# Side-chain chemistry at an antibody interface with CutA

A protein surface of mixed charge poses an awkward chemical problem. Its polar groups are well solvated, so a binder must replace the water it displaces with suitably placed partners, while keeping acids and bases from meeting their own kind. The site considered here, on the bacterial divalent-cation tolerance protein CutA, is of this type: acidic and basic helical residues lie beside a loop that offers both backbone and side-chain contacts.

The target sequence is: MSEEKPEKATIIVVCCTCPQEKAAELARFVIESQLAACVNILPEVRSIYRWNDKICDETESLLLIKTGQANYAELERSLRERHPYEVPEIVAIPIERGLPDYLQWVASCIGTDACAG

The starting antibody Fv is: VH: DVQLQESGPSLVKPSQTLSLTCSVTGDSVSGLNWSWIRKFPGNRLEYMGYVDSSGTITYNPSLKSRISITRDTSKNQYYLDLNSVTTEDTATYYCANKGGTYWGQGTLVTVSA VL: DIVLTQSPATLSVTPGNSVSLSCRASQSVSFLLHWYQQKSHESPRLLIKYANQLESGIPSRFSGSGSGTDFTLSINSVETEDFGMYFCQQSNNDPRTFGGGTKLEIK

Predicted structure:
Amino acid sequence: MSEEKPEKATIIVVCCTCPQEKAAELARFVIESQLAACVNILPEVRSIYRWNDKICDETESLLLIKTGQANYAELERSLRERHPYEVPEIVAIPIERGLPDYLQWVASCIGTDACAG
Amino acid sequence: DVQLQESGPSLVKPSQTLSLTCSVTGDSVSGLNWSWIRKFPGNRLEYMGYVDSSGTITYNPSLKSRISITRDTSKNQYYLDLNSVTTEDTATYYCANKGGTYWGQGTLVTVSA
Amino acid sequence: DIVLTQSPATLSVTPGNSVSLSCRASQSVSFLLHWYQQKSHESPRLLIKYANQLESGIPSRFSGSGSGTDFTLSINSVETEDFGMYFCQQSNNDPRTFGGGTKLEIK
């Protein structure tokens, strides 16, 4: 694949932080809803940030969600709706290169019943 | 699609507890963030409180000693209890998700002797 | 509690004209300001979230702007279905609070 371009079947990693006790529930939800093919849960990350002019230092979980760019808007909306935070971290990172078989598998799992059976 | 429906009494006597139920269809009550909001005569809205999907509850401090919000996953419902009501609690009560994208139709509760 | 002051209290407009509704917060609410419409005998409807994000299904004639303490809801080419109450609501601080509302009515 050449240098750049958004392919129509472009695969992305969506990063989402959440309370540790919510990680499995959110991950399972996005898989069961076919909004993503795979979610890695990093069970403990330390988040340092500013909120209302205070420095916060929290232990959270990080979700790495593999999905297609076409699913991002619905994934974001669904995560936001279910997330306990007022302004949750939900960001997408394009995959520059990946194993073609893996990327094809991810694409087959989202937006249709291709992965269901 | 998510739908919300309030139910409960339309008339409550002063000093009693006002108890309302919000029935949720289209999603699990335990997976989303839920709120109670009321509208007084004169078009004033008050955010009464909410429960987030982690189960953490935040109440409006003006109501904190009188309000309780609970959930029942098996019935897919969440509840409002407001103790020791007065005529000043007469309002239309709404259940809604915290983000305000889903609302019940509202139920008028009159507090009167 | 953060007080949200909406102005004007009532705004009369001829359909087809454009209007702007103001919401001012007693202290900064950053971008965490939302707009609702409520017509007679209906529940509130979310129009704009996070100052300027149009909610899915809301006509593009609605738009929001502002940050901090001063926010505006704009309606381009008002339609007859737009008449009713408009409320701003902040979610930056607990308790979440609503403004007093602006009534949009036919001129």

All structures and outcomes below are computed, and none has been measured. Antibody residues carry the prefix HC (heavy chain) or LC (light chain) and are numbered sequentially along each chain; residues without a prefix belong to CutA. Each round is compared with the parent, the best design up to that point, which is replaced only when a variant ranks better.

## HC S53T, HC S54A and LC R96W

HC S53T, HC S54A and LC R96W together give a far poorer predicted binder, with no reliable placement on the target. In the parent, HC S53 in CDR-H2 hydrogen bonds to K22 and the R82 backbone, while HC S54 only grazes the surface. LC R96 in CDR-L3 forms a salt bridge with E86 that tryptophan cannot reproduce, although the individual effects cannot be separated.

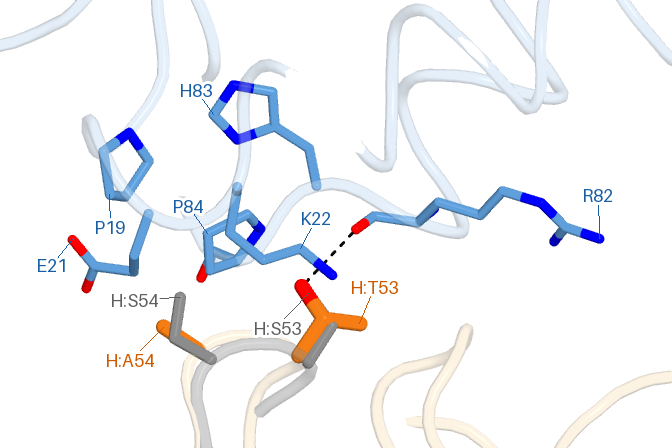
HC S53T and HC S54A near K22, R82 and P84, with old side chains in gray, new ones in orange and target residues in blue. Only one of the repeated predictions is pictured each time, with dashes for its possible hydrogen bonds; some don't hold up in repeat predictions, and the text doesn't count them.

## HC Y102L, LC Y50R and LC Q53H

Combining HC Y102L, LC Y50R and LC Q53H is predicted to impair binding severely, and the docking becomes uncertain. HC Y102 in CDR-H3 packs against E81 and hydrogen bonds to it, which requires a polar group that leucine lacks. In CDR-L2, LC Y50 rests on R80 and bonds to the E86 backbone, and LC Q53 brushes R80. Losing both tyrosines while adding positive charge near R80 may account for the result.

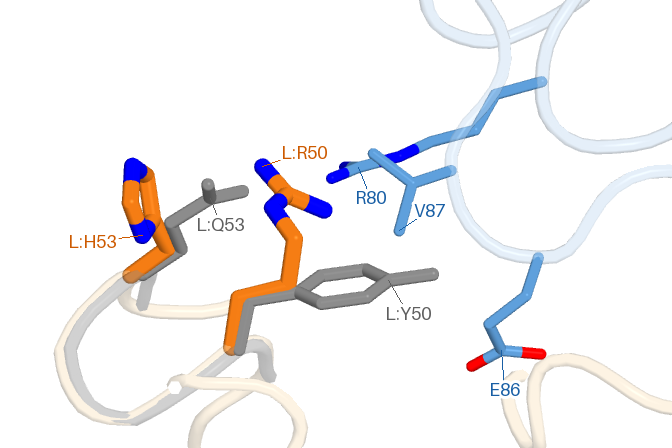
LC Y50R and LC Q53H laid onto the parent's pose, with R80, E86 and V87.

## HC L32F, HC N33F and LC Y50L

The variant carrying HC L32F, HC N33F and LC Y50L ranks far worse and has no dependable pose. In the parent's CDR-H1, HC L32 lies against E81 and R82, and HC N33 hydrogen bonds to the backbone of E81 and H83. The phenylalanines add bulk and remove that amide, while leucine at LC 50 gives up the tyrosine hydroxyl. Any of these could contribute.

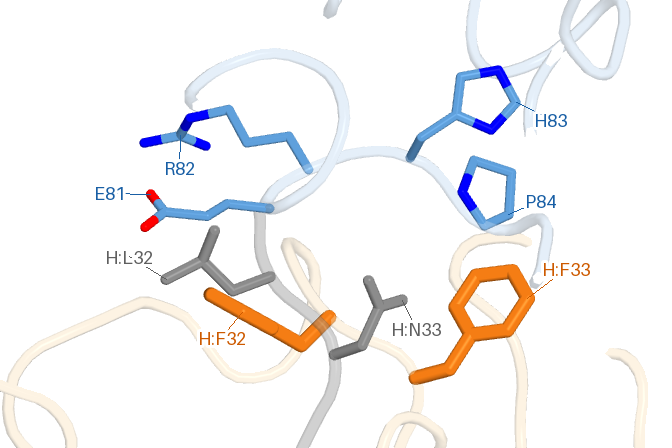
HC N33F and HC L32F beside target residues E81 to P84.

## HC D52N, LC Y50G and LC R96G

HC D52N with LC Y50G and LC R96G is predicted to be very harmful, leaving the complex poorly defined. HC D52 in CDR-H2 packs against P84, and asparagine keeps its shape without its charge. The glycines are more drastic, deleting the ring that covers R80 and the cation that pairs with E86.

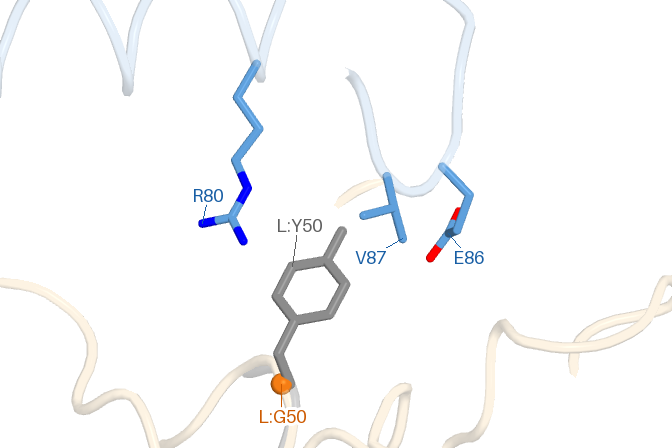
LC Y50G superimposed on the parent's pose, near R80, E86 and V87.

## LC L32A

LC L32A alone makes a much poorer predicted binder, for which no credible pose emerges. This CDR-L1 leucine packs against W51 and E86 in the parent. Alanine is probably too short to reach either, suggesting that even this polar interface depends on some nonpolar filling.

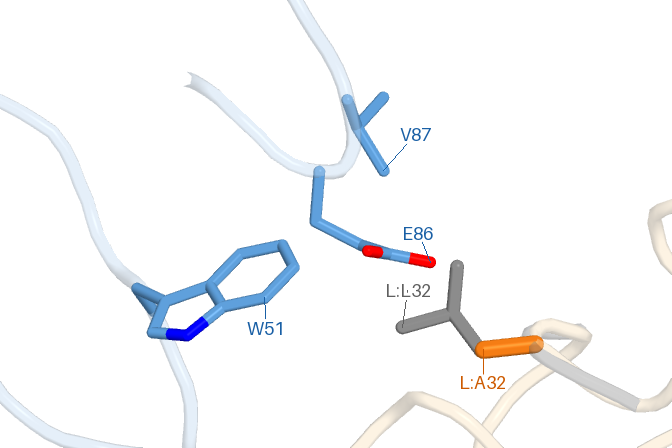
LC L32A laid onto the parent's pose, with W51, E86 and V87.

## HC D52S, LC Y50N and LC R96S

Together, HC D52S, LC Y50N and LC R96S rank far worse, again without a settled orientation. Serine and asparagine can form hydrogen bonds, but they offer less surface to P84 and R80, and serine cannot replace the salt bridge to E86. Small polar residues at these positions, taken as a set, do not restore the modelled interface.

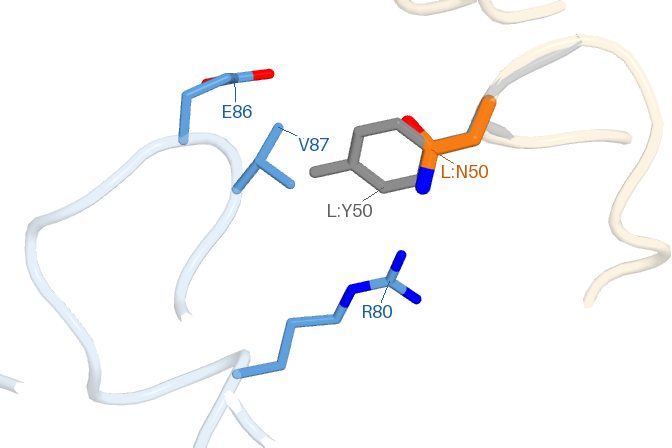
LC Y50N placed on the parent's pose, beside R80, E86 and V87.

## HC S53Q

HC S53Q is predicted to impair binding greatly, and the antibody can no longer be placed with confidence. The parent's serine reaches both K22 and the R82 backbone with a compact hydroxyl. Glutamine can also donate and accept hydrogen bonds, but its longer side chain probably puts the polar group in the wrong place.

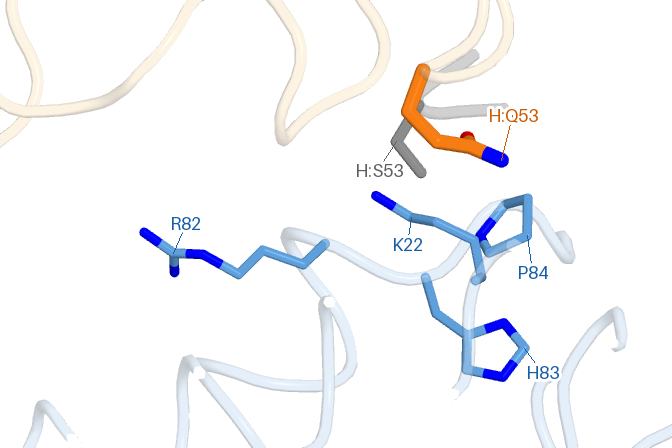
HC S53Q among K22, R82, H83 and P84.

## HC S53D

HC S53D also ranks far worse, with no trustworthy pose. An acid near K22 might seem attractive, but a carboxylate cannot donate a hydrogen bond to a backbone carbonyl, the likely role of the serine at R82. Together with the glutamine result, this suggests a need for a small donor.

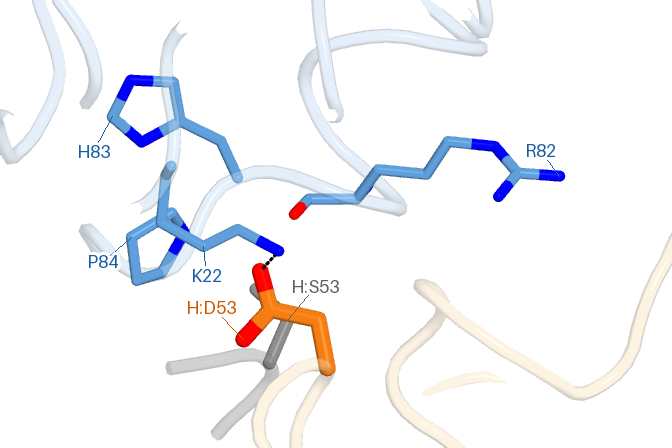
HC S53D with K22, R82, H83 and P84.

## HC K98R

HC K98R is predicted to improve binding and becomes the new parent. The CDR-H3 lysine hydrogen bonds to the P84 backbone. Arginine keeps that bond, extends to the Y85 backbone and forms a salt bridge with E86, while LC Y50 gains a further hydrogen bond to E86. Since the charge is unchanged, the benefit probably comes from the broad guanidinium group, which can serve several acceptors at once.

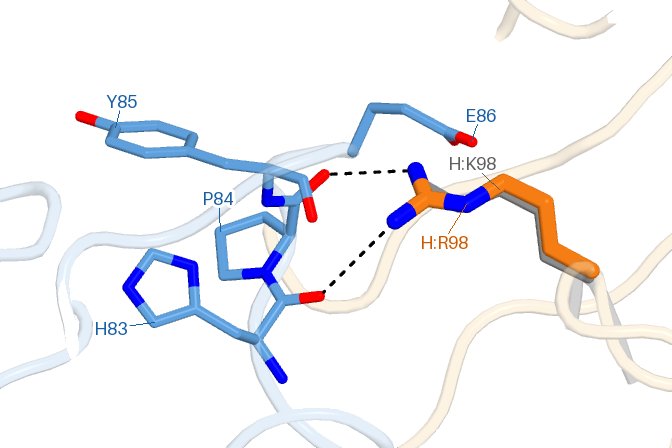
HC K98R against the target loop from H83 to E86.

## HC L32E, HC S53A and HC T101I

Against the new parent, HC L32E, HC S53A and HC T101I give a far poorer predicted binder whose position is unresolved. Glutamate puts an acid where leucine lay against E81 and R82, risking repulsion from the former, and alanine removes the hydroxyl of HC S53. HC T101 in CDR-H3 makes only glancing contact with E81, so its part is unclear.

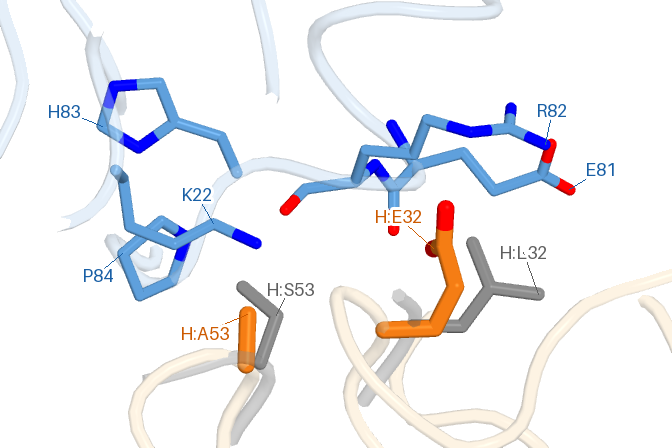
HC S53A and HC L32E laid onto the parent's pose, near K22 and E81 to P84.

## HC G31R, HC N33S and HC R98K

The set HC G31R, HC N33S and HC R98K is predicted to be highly harmful and yields no convincing complex. HC G31 in CDR-H1 skims K22, E25 and R82, so arginine brings bulk and positive charge toward basic neighbours. Serine may be too short for the backbone bonds of HC N33, and the lysine undoes the previous gain.

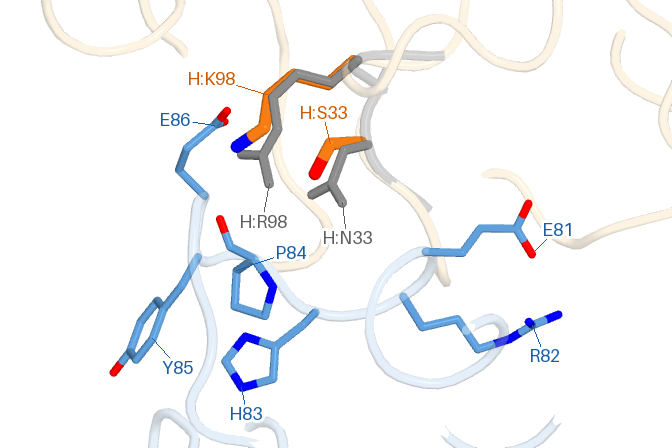
HC R98K and HC N33S superimposed on the parent's pose, along E81 to E86.

## HC T56D, HC I57T and HC R98K

With HC T56D, HC I57T and HC R98K, the design ranks worse. Neither CDR-H2 position holds a steady contact with the target, before or after substitution. The lysine keeps only the P84 backbone bond, losing Y85 and E86, and LC Y50 loses its added bond to E86. The reversion is therefore the likeliest cause, though indirect effects of the others remain possible.

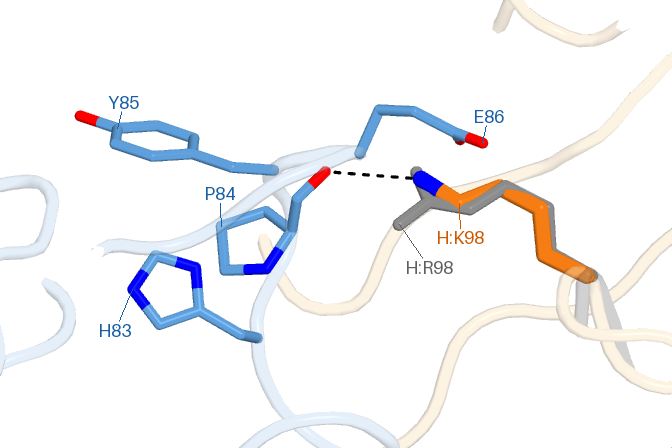
HC R98K with H83, P84, Y85 and E86.

## HC G99L

HC G99L is predicted to be harmless but no improvement, so the parent stands. Where this CDR-H3 glycine makes no lasting contact, leucine packs against R80 and E81. However, the neighbouring HC R98 loses its salt bridge with E86, and the gain and loss may roughly cancel.

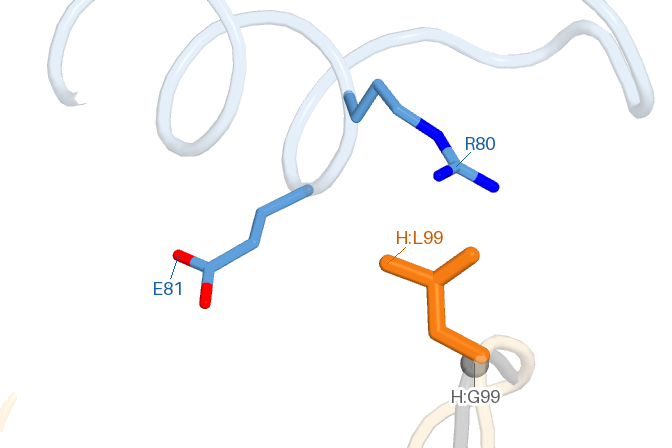
HC G99L beside R80 and E81.

## HC G31Y, HC S53Q and HC R98E

HC G31Y, HC S53Q and HC R98E together rank far worse, with no reliable binding mode. The glutamine has already had this effect on its own in the starting design. In addition, tyrosine may crowd K22, E25 and R82, and glutamate replaces the arginine's donors with a negative charge that would be expected to repel E86.

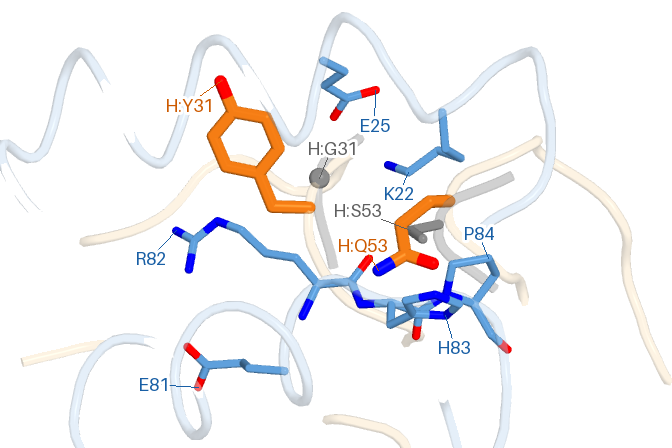
HC S53Q and HC G31Y laid onto the parent's pose, with K22, E25 and E81 to P84.

## HC R98K, LC S91A and LC D94N

Combining HC R98K with LC S91A and LC D94N gives a much poorer predicted binder. The lysine again retains only its P84 backbone bond. In CDR-L3, alanine loses the hydrogen bond from LC S91 to E86 and merely brushes that residue, while LC 94 has no steady contact in either form. The drop exceeds that of the variant pairing this reversion with HC T56D and HC I57T, suggesting a cost to removing several partners of E86 at once.

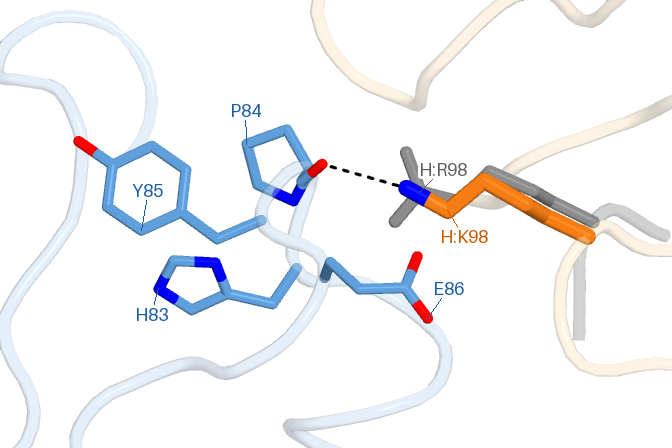
HC R98K facing the loop from H83 to E86.

## HC D52N

On its own, HC D52N is predicted to impair binding. Asparagine packs against P84 just as aspartate does, so the contacts do not explain the difference. The negative charge may matter for longer-range electrostatics or for the shape of CDR-H2.

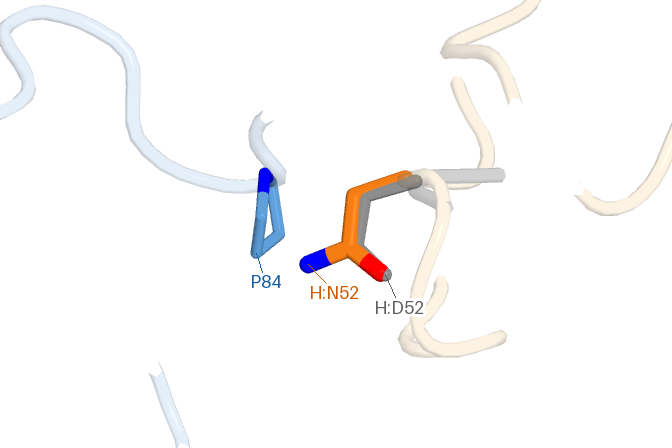
HC D52N next to P84.

## HC D27E, HC S54A and LC K49Q

HC D27E, HC S54A and LC K49Q together make a better predicted binder, which becomes the parent. In CDR-H1, glutamate keeps the salt bridge with R82 without the aspartate's close approach to E81. Alanine packs against P84, which serine only grazed, and glutamine at framework position LC 49 removes a positive charge beside R80.

The variant advances despite losing the HC S53 bond to K22, the packing of HC Y102 on E81 and that of LC L32 on E86. Relief of like-charge repulsion is a plausible reason, but no single substitution can be credited.

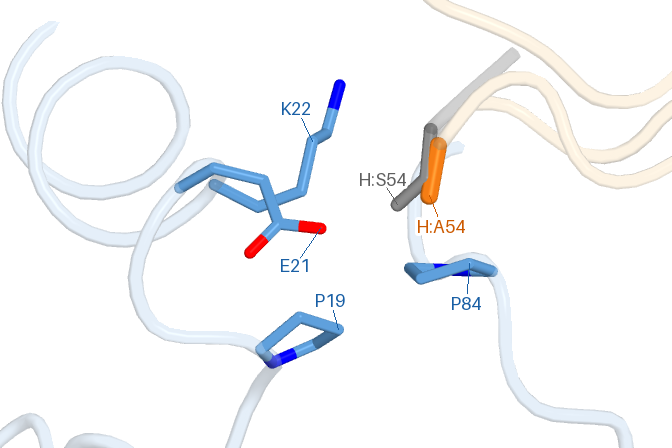
HC S54A near P19, E21, K22 and P84.

## HC G99L, LC Q49D and LC Y50R

Adding HC G99L, LC Q49D and LC Y50R is predicted to be helpful, and all are carried forward. Aspartate turns a marginal contact with R80 into a salt bridge. Leucine packs against R80 and E81, and this time HC R98 keeps its salt bridge and gains a bond to the H83 backbone.

LC R50 still packs against R80, but brings a like charge close to it and gives up the tyrosine's bonds to E86. The LC F31 contact with V87 and a hydrogen bond from LC Q53 to R80 also disappear. The adjacent aspartate may offset the arginine's charge, whereas the earlier variant containing LC Y50R had lysine at LC 49. Whether the arginine helps or is merely tolerated is unresolved.

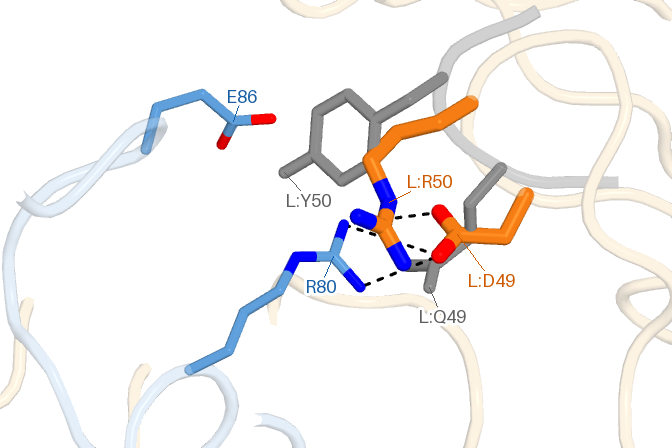
LC Y50R and LC Q49D with R80 and E86.

## The resulting design and what the site favors

The best design carries HC D27E, HC S54A, HC K98R, HC G99L, LC K49D and LC Y50R. It ranks far better than the starting antibody, although its predicted interface is only moderately confident.

Its sequence is: VH: DVQLQESGPSLVKPSQTLSLTCSVTGESVSGLNWSWIRKFPGNRLEYMGYVDSAGTITYNPSLKSRISITRDTSKNQYYLDLNSVTTEDTATYYCANRLGTYWGQGTLVTVSA VL: DIVLTQSPATLSVTPGNSVSLSCRASQSVSFLLHWYQQKSHESPRLLIDRANQLESGIPSRFSGSGSGTDFTLSINSVETEDFGMYFCQQSNNDPRTFGGGTKLEIK

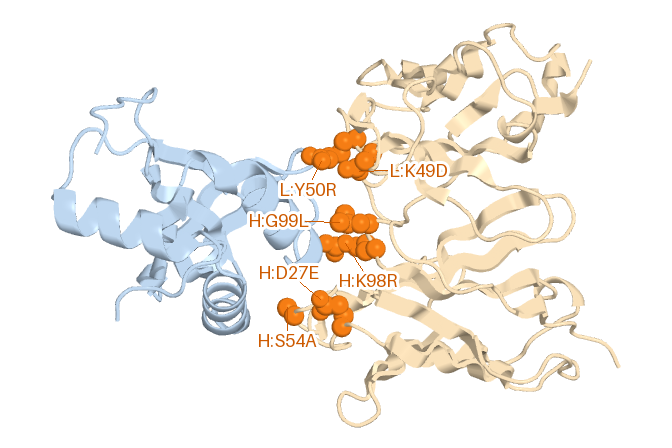
The whole final complex, with CutA in pale blue, the antibody in pale orange and side chains that differ from the start as orange spheres.

The predictions favor a binder that supplies hydrogen-bond donors along the target backbone from E81 to Y85. The best-supported choices are arginine at HC 98 and serine at HC 53, with asparagine at HC 33 retained in every parent. E86 is served by HC R98, LC R96 and LC S91, and E81 by HC Y102. The target's arginines pair with acids, R82 with HC E27 and R80 with LC D49, although both substitutions were tested only in combination.

Nonpolar packing completes the modelled interface. Leucines at HC 32 and HC 99 cover R80 to R82, HC A54 meets K22 and P84, and LC L32 finishes against V87. Aspartate is preferred to asparagine at HC 52, beside P84.

The predictions argue against enlarging or acidifying HC S53, shortening LC L32, and stripping E86 of its partners. More tentatively, they disfavor a positive charge near R80 unless an acid is close enough to balance it.